# Side-chain requirements at a minibinder interface with ferredoxin

The binder covered a patch of a bacterial ferredoxin where cysteine-bearing loops meet two helical stretches. This surface offered nonpolar leucine, isoleucine and proline side chains, exposed backbone groups and several acidic residues. The binder was a helical minibinder of 91 residues that faced the target with its third and fourth helices.

Target sequence: MAITKVWIEEGCTACGLCEDICPDIFKVQDGTTVVINDKYYAHEEGIREAAENCPVEVIQFTERRDD

Starting binder sequence: SLKEEIIEKIEEAIEVLEEAGLDDVAEDLREFKEDVESGMSPKELIKELMRILKKLKRAIKENGVDEERAFRIKIKFAEIFKLLNELKNQQ

Predicted starting complex, target first:
Amino acid sequence: MAITKVWIEEGCTACGLCEDICPDIFKVQDGTTVVINDKYYAHEEGIREAAENCPVEVIQFTERRDD
Amino acid sequence: SLKEEIIEKIEEAIEVLEEAGLDDVAEDLREFKEDVESGMSPKELIKELMRILKKLKRAIKENGVDEERAFRIKIKFAEIFKLLNELKNQQ
């Protein structure tokens, strides 16, 4: 599975955890989080970990099969 | 103080967890509270709370906790993470 898109839903509390886990992709900015990089292939494990650990579950991504 | 705010939010989270029947997670937060009180570093506290959050999400699913109650608990955890991150940035 390869990550093809990453975005932040409404409801981010700006807790800073996703930036801690994957600073190359996520940055807390102005009370929310922004995706600052589209090089997902280099950071897939970090993106998955950030999404899994988001307390309010606002980090979303889509995947494509590797077939 | 920031430490006192963190402890207060932990206690609030414990109450909500017990009301939801998630006593094992509440006990983990009691131990977590002791680590905060003893002065464990904010970086280690964040890692510990991340492990507890994973357990929380599993317990919510396994015990069929309703969506509204589950969301309230998750917000309490988010508040604690935010305060820990602020504490980390003071040091």

All structures and binding effects described here were computed rather than measured, and experiments might show something different. In each round, a script introduced mutations into the template, meaning the best design so far, and the variant was compared with that template.

## Helix 4 and the start of helix 3

Round 1 tested K74I+F81Y. In the starting design, binder K74 lay against target E57 and formed a salt bridge with it, while binder F81 rested on target C15, L17 and P55. Predicted affinity fell sharply, and the starting design remained the template. The variant could not be placed reliably on the target. Isoleucine cannot pair with a carboxylate, and tyrosine brings a hydroxyl to a largely nonpolar contact, so either mutation could have been responsible.

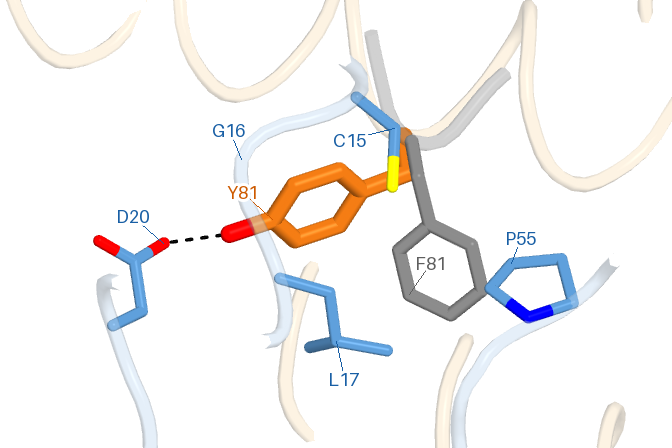
F81Y is shown with the old side chain in gray, the new one in orange, and target C15, G16, L17, D20 and P55 in blue. The close-ups each come from a single predicted structure, whose polar contacts are dashed; the text goes by what most predictions agree on, which may be fewer bonds.

Round 2 introduced K74E+K88R, replacing the binder lysines that formed salt bridges with target E57 and D20, respectively. The modelled interaction became much weaker, and the pair was dropped. No dependable bound arrangement emerged. Arginine preserves the positive charge, whereas glutamate would face E57 with a like charge, making K74E the likelier cause, although it was not tested alone.

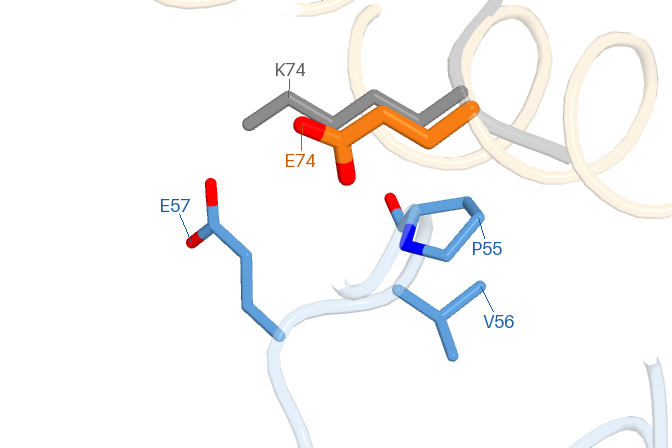
K74E is shown beside target P55, V56 and E57.

Round 3 combined K43D in helix 3 with F71M in helix 4. Neither original residue was in consistent contact with the target. The pair was predicted to boost binding, and K43D+F71M entered the template. Binder D43 still had no lasting contact, and M71 only grazed target V56. These contacts did not explain the gain, which could not be assigned to either mutation.

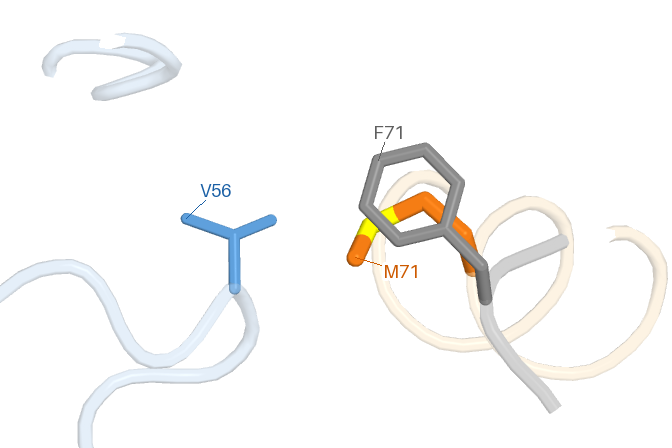
F71M is shown with target V56.

## Positions facing the cysteine-bearing loops

Round 4 made the single mutation K57Y in helix 3. Binder K57 had hydrogen-bonded to the backbone of target E52 and C54, and it lay along target E57 in a salt bridge. Tyrosine was predicted to diminish binding greatly and was not retained. The position of the variant on the target was uncertain. A flexible lysine can present its ammonium group to backbone carbonyls and a carboxylate together, an arrangement that a rigid, neutral ring probably could not reproduce.

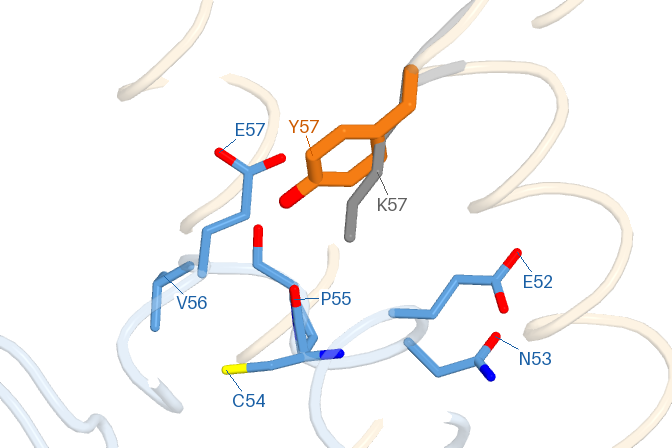
K57Y is overlaid on the earlier design's pose, near target E52, C54 and E57.

In round 5, N85P replaced a helix 4 asparagine that only brushed target C15 and G16. Predicted affinity was essentially unchanged, and the template was kept. P85 made no persistent target contact, and the salt bridge from binder K88 to target D20 disappeared. Proline usually disturbs a helix, but may have been tolerated this near the end of the chain. The result also suggested that neither N85 nor that salt bridge contributed much in this design.

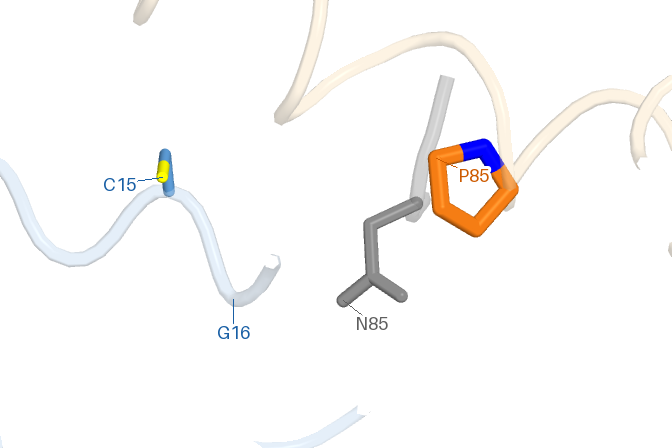
N85P is shown next to target C15 and G16.

Round 6 tested K57L, at the binder lysine that engaged target E57 and the backbone of E52 and C54. This variant was predicted to bind far more weakly, so K57 stayed. Its contacts could not be established. Leucine retains aliphatic bulk but has neither a charge nor a side-chain hydrogen-bond donor. Together with the tyrosine result, this implied that the charged tip of lysine mattered more than its nonpolar stem.

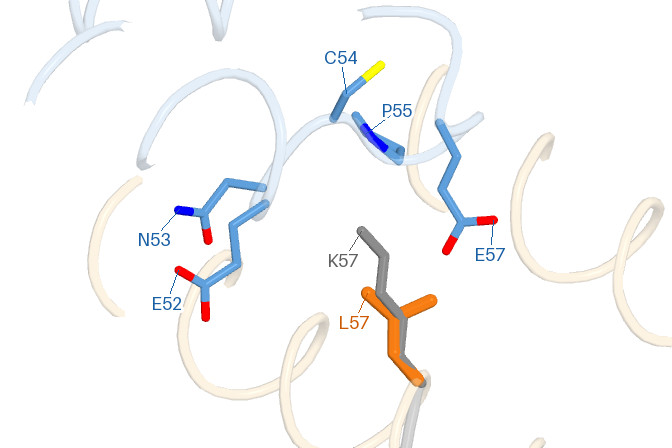
K57L is superimposed on the earlier design's pose, with target E52, N53, C54, P55 and E57.

Round 7 paired F81S+K88L. Binder F81 had covered target C15, L17 and P55, and binder K88 had been linked by charge to target D20. Predicted affinity fell steeply, and neither mutation was carried forward. There was no trustworthy complex to inspect. Serine would leave most of the space under the ring unfilled, which seemed the larger problem, since the K88 salt bridge had been lost at little cost in round 5.

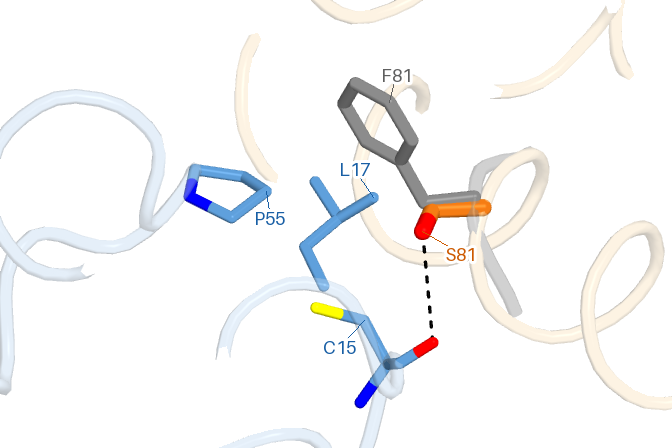
F81S is shown against target C15, L17 and P55.

Round 8 introduced A78Q in helix 4, where the alanine methyl group sat against target T13 and P55. The modelled interaction weakened greatly, leaving the template as it was. The variant had no well-defined binding geometry. Alanine allows a helix to approach a surface closely, and the longer, polar glutamine probably could not fit between helix 4 and the target loops.

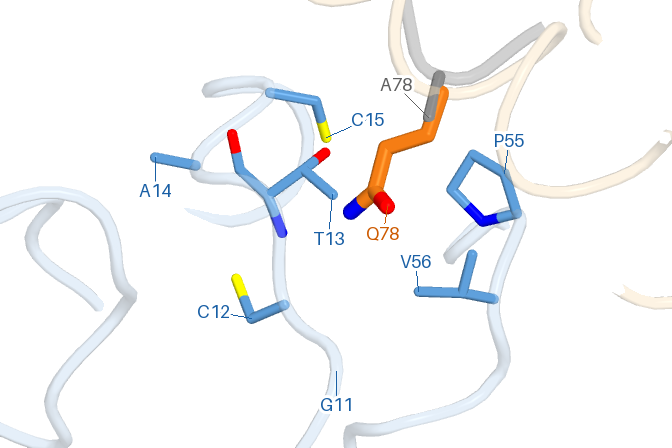
A78Q is shown among target loop residues including T13, A14, C15 and P55.

## Helix 3 and the surface around target L17 and P55

Round 9 applied L53F+K57P to helix 3. Binder L53 had leaned on target N53 and P55, one turn from K57 and its polar links to target E52, C54 and E57. The pair was predicted to diminish binding severely and was discarded. No reliable placement was obtained. Proline removed the lysine side chain and may also have distorted the helix. Because other K57 replacements had been so damaging alone, little could be concluded about phenylalanine at position 53.

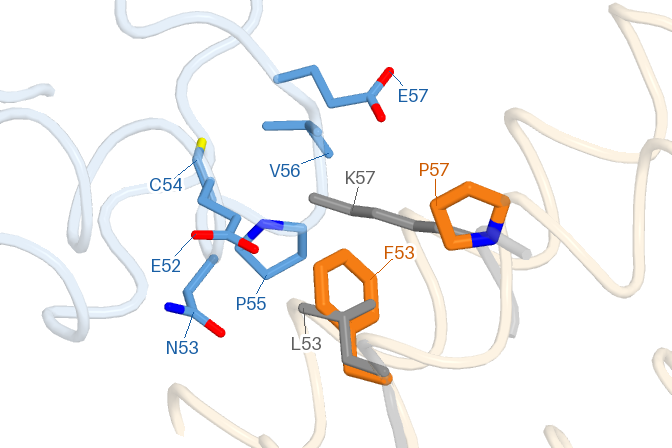
L53F+K57P is laid onto the earlier design's pose, alongside target E52 through E57.

Round 10 tested M50Y+I75L. In the template, binder M50 lay against target L17, I21 and N53, while binder I75 only just reached target V56. Predicted affinity fell, and the template stood. Y50 kept the methionine's partners, added target E49 and hydrogen-bonded to target E49 and N53. L75 settled against V56, and binder N85 gained a hydrogen bond to target D20. However, binder L53 lost contact with target P55, and binder K57 lost both its packing and its salt bridge with target E57. The bulkier tyrosine may have displaced helix 3, trading established contacts for less useful ones, though the two mutations were not separated.

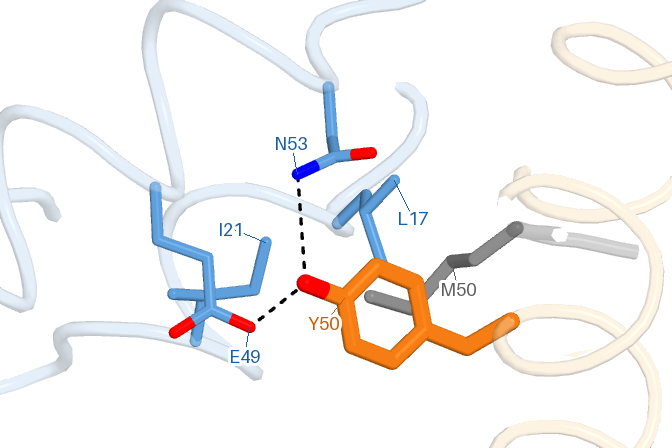
M50Y is shown with target L17, I21, E49 and N53.

In round 11, F81N alone replaced the binder ring that rested on target C15, L17 and P55. Much weaker binding was predicted, and phenylalanine was retained. The new contacts could not be determined with confidence. A small, polar amide is presumably a poor match for this hydrophobic patch. With no second mutation involved, this round supported the importance of F81 more directly than rounds 1 and 7 had.

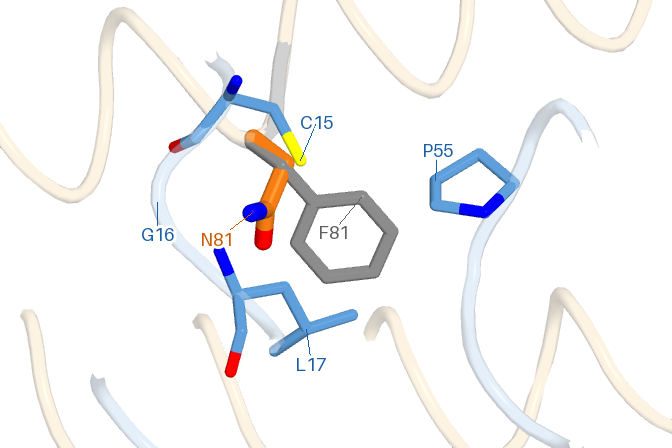
F81N is placed on the earlier design's pose, near target C15, G16, L17 and P55.

Round 12 introduced L53N, at the binder leucine that contacted target N53 and P55. Predicted affinity rose, and the mutation joined K43D+F71M in the template. In place of the leucine's packing, the binder's new N53 formed a hydrogen bond to the backbone of the target's N53. The gain probably came from giving an accessible backbone group a polar partner, which a leucine side chain cannot supply.

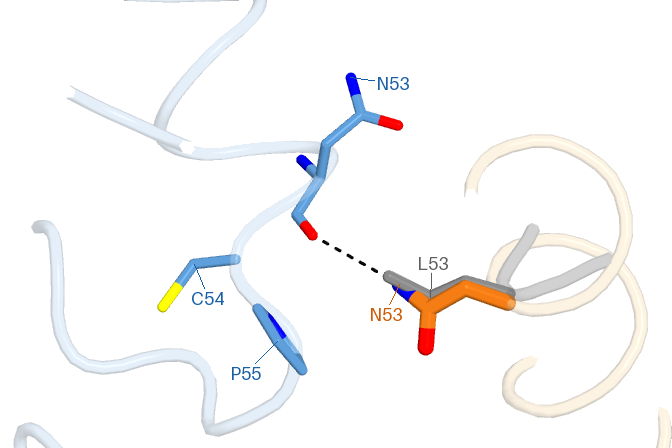
Binder mutation L53N is shown beside target N53, C54 and P55.

## The later turns of helix 4

Round 13 tested N85L, at the binder asparagine that made only glancing contact with target C15 and G16. The variant was predicted to bind much more tightly and became the template. L85 nestled against target G16, L17 and D20. Glycine leaves its backbone open to close approach, and leucine probably took advantage of this, extending the hydrophobic contact made by binder F81 one turn away.

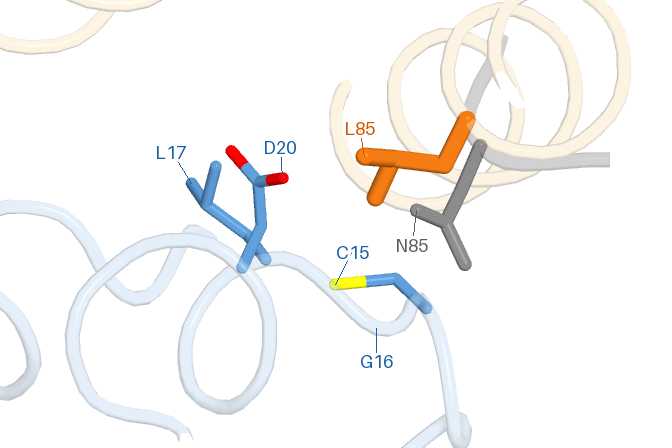
N85L is shown with target C15, G16, L17 and D20.

Round 14 made L85A, shortening the side chain that now covered target G16, L17 and D20. The modelled interaction got weaker, so leucine remained. A85 merely skimmed target C15, and binder D43 came close to the like-charged target D20. A methyl group was apparently too short to preserve the packing, and repulsion between the aspartates may have added to the loss.

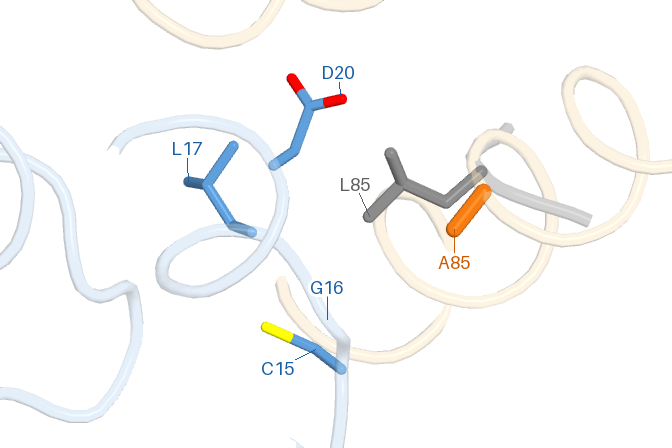
L85A is shown facing target C15, G16, L17 and D20.

In round 15, K82A replaced a binder lysine that lay against target C15. Predicted affinity held about level, and the mutation was not adopted. A82 still made the contact with C15. This suggested that the part of the side chain nearest the backbone was sufficient here and that, unlike at position 57, the positive charge added little.

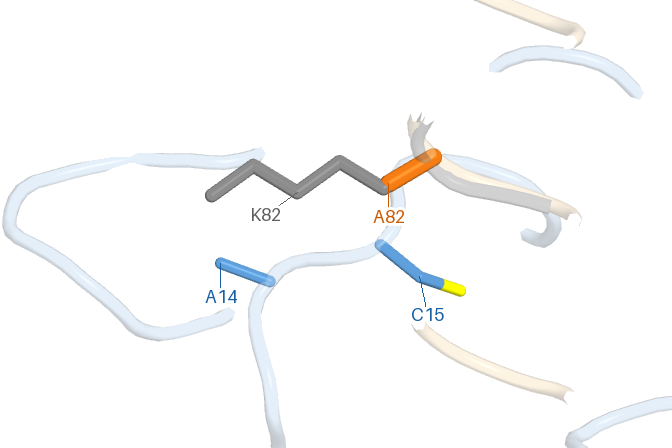
K82A is shown next to target A14 and C15.

Round 16 combined F77M+L85S. Binder F77 had been in marginal contact with target P55, whereas L85 sat against target G16, L17 and D20. The pair was predicted to diminish binding and was set aside. M77 remained at the fringe of P55, and S85 only lightly touched target C15. Loss of the leucine's packing was the likelier explanation, in line with L85A, although an effect of F77M could not be excluded.

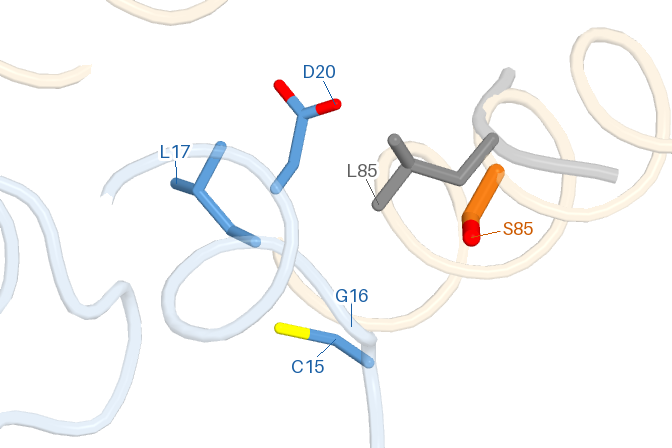
L85S is shown near target C15, G16, L17 and D20.

Round 17 tested F32L+K82A. Binder F32, in helix 2, had no regular contact with the target, and K82 rested on target C15. The modelled interaction was about as strong as before, and the template was unchanged. L32 likewise did not engage the target, while A82 maintained the C15 contact. Both positions appeared to tolerate these smaller side chains.

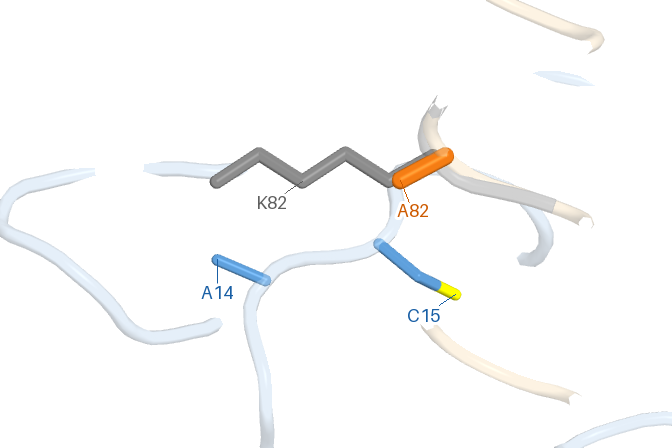
K82A is shown with target A14 and C15.

## The interface as a whole

The best design carried K43D+L53N+F71M+N85L. It was predicted to bind far more tightly than the starting design, and its interface was modelled with confidence.

Final binder sequence: SLKEEIIEKIEEAIEVLEEAGLDDVAEDLREFKEDVESGMSPDELIKELMRINKKLKRAIKENGVDEERAMRIKIKFAEIFKLLLELKNQQ

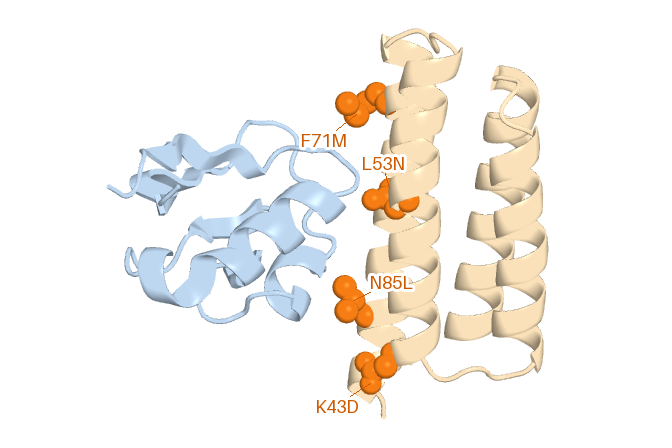
The final complex is shown with the target in pale blue, the binder in pale orange and the side chains that differ from the start as orange spheres.

The predictions favored a nonpolar ridge along binder helix 4: a small alanine at position 78 against target T13 and P55, phenylalanine at 81 over target C15, L17 and P55, and leucine at 85 over target G16, L17 and D20. On helix 3 they favored side chains that hydrogen-bond to the target backbone, namely asparagine at 53 and lysine at 57, with binder M50 retained against target L17 and N53. Binder K74 and K88 complemented target E57 and D20. The former appeared more important, although it was only ever mutated alongside another residue. Position 82 accepted lysine or alanine, and K43D+F71M helped as a pair for unclear reasons.

The same predictions argued against a longer side chain at 78, a small polar one at 81, shortening the leucine at 85, and removing the positive charge at 57 or, less certainly, at 74. They also discouraged adding contacts at the expense of existing ones around target P55 and E57.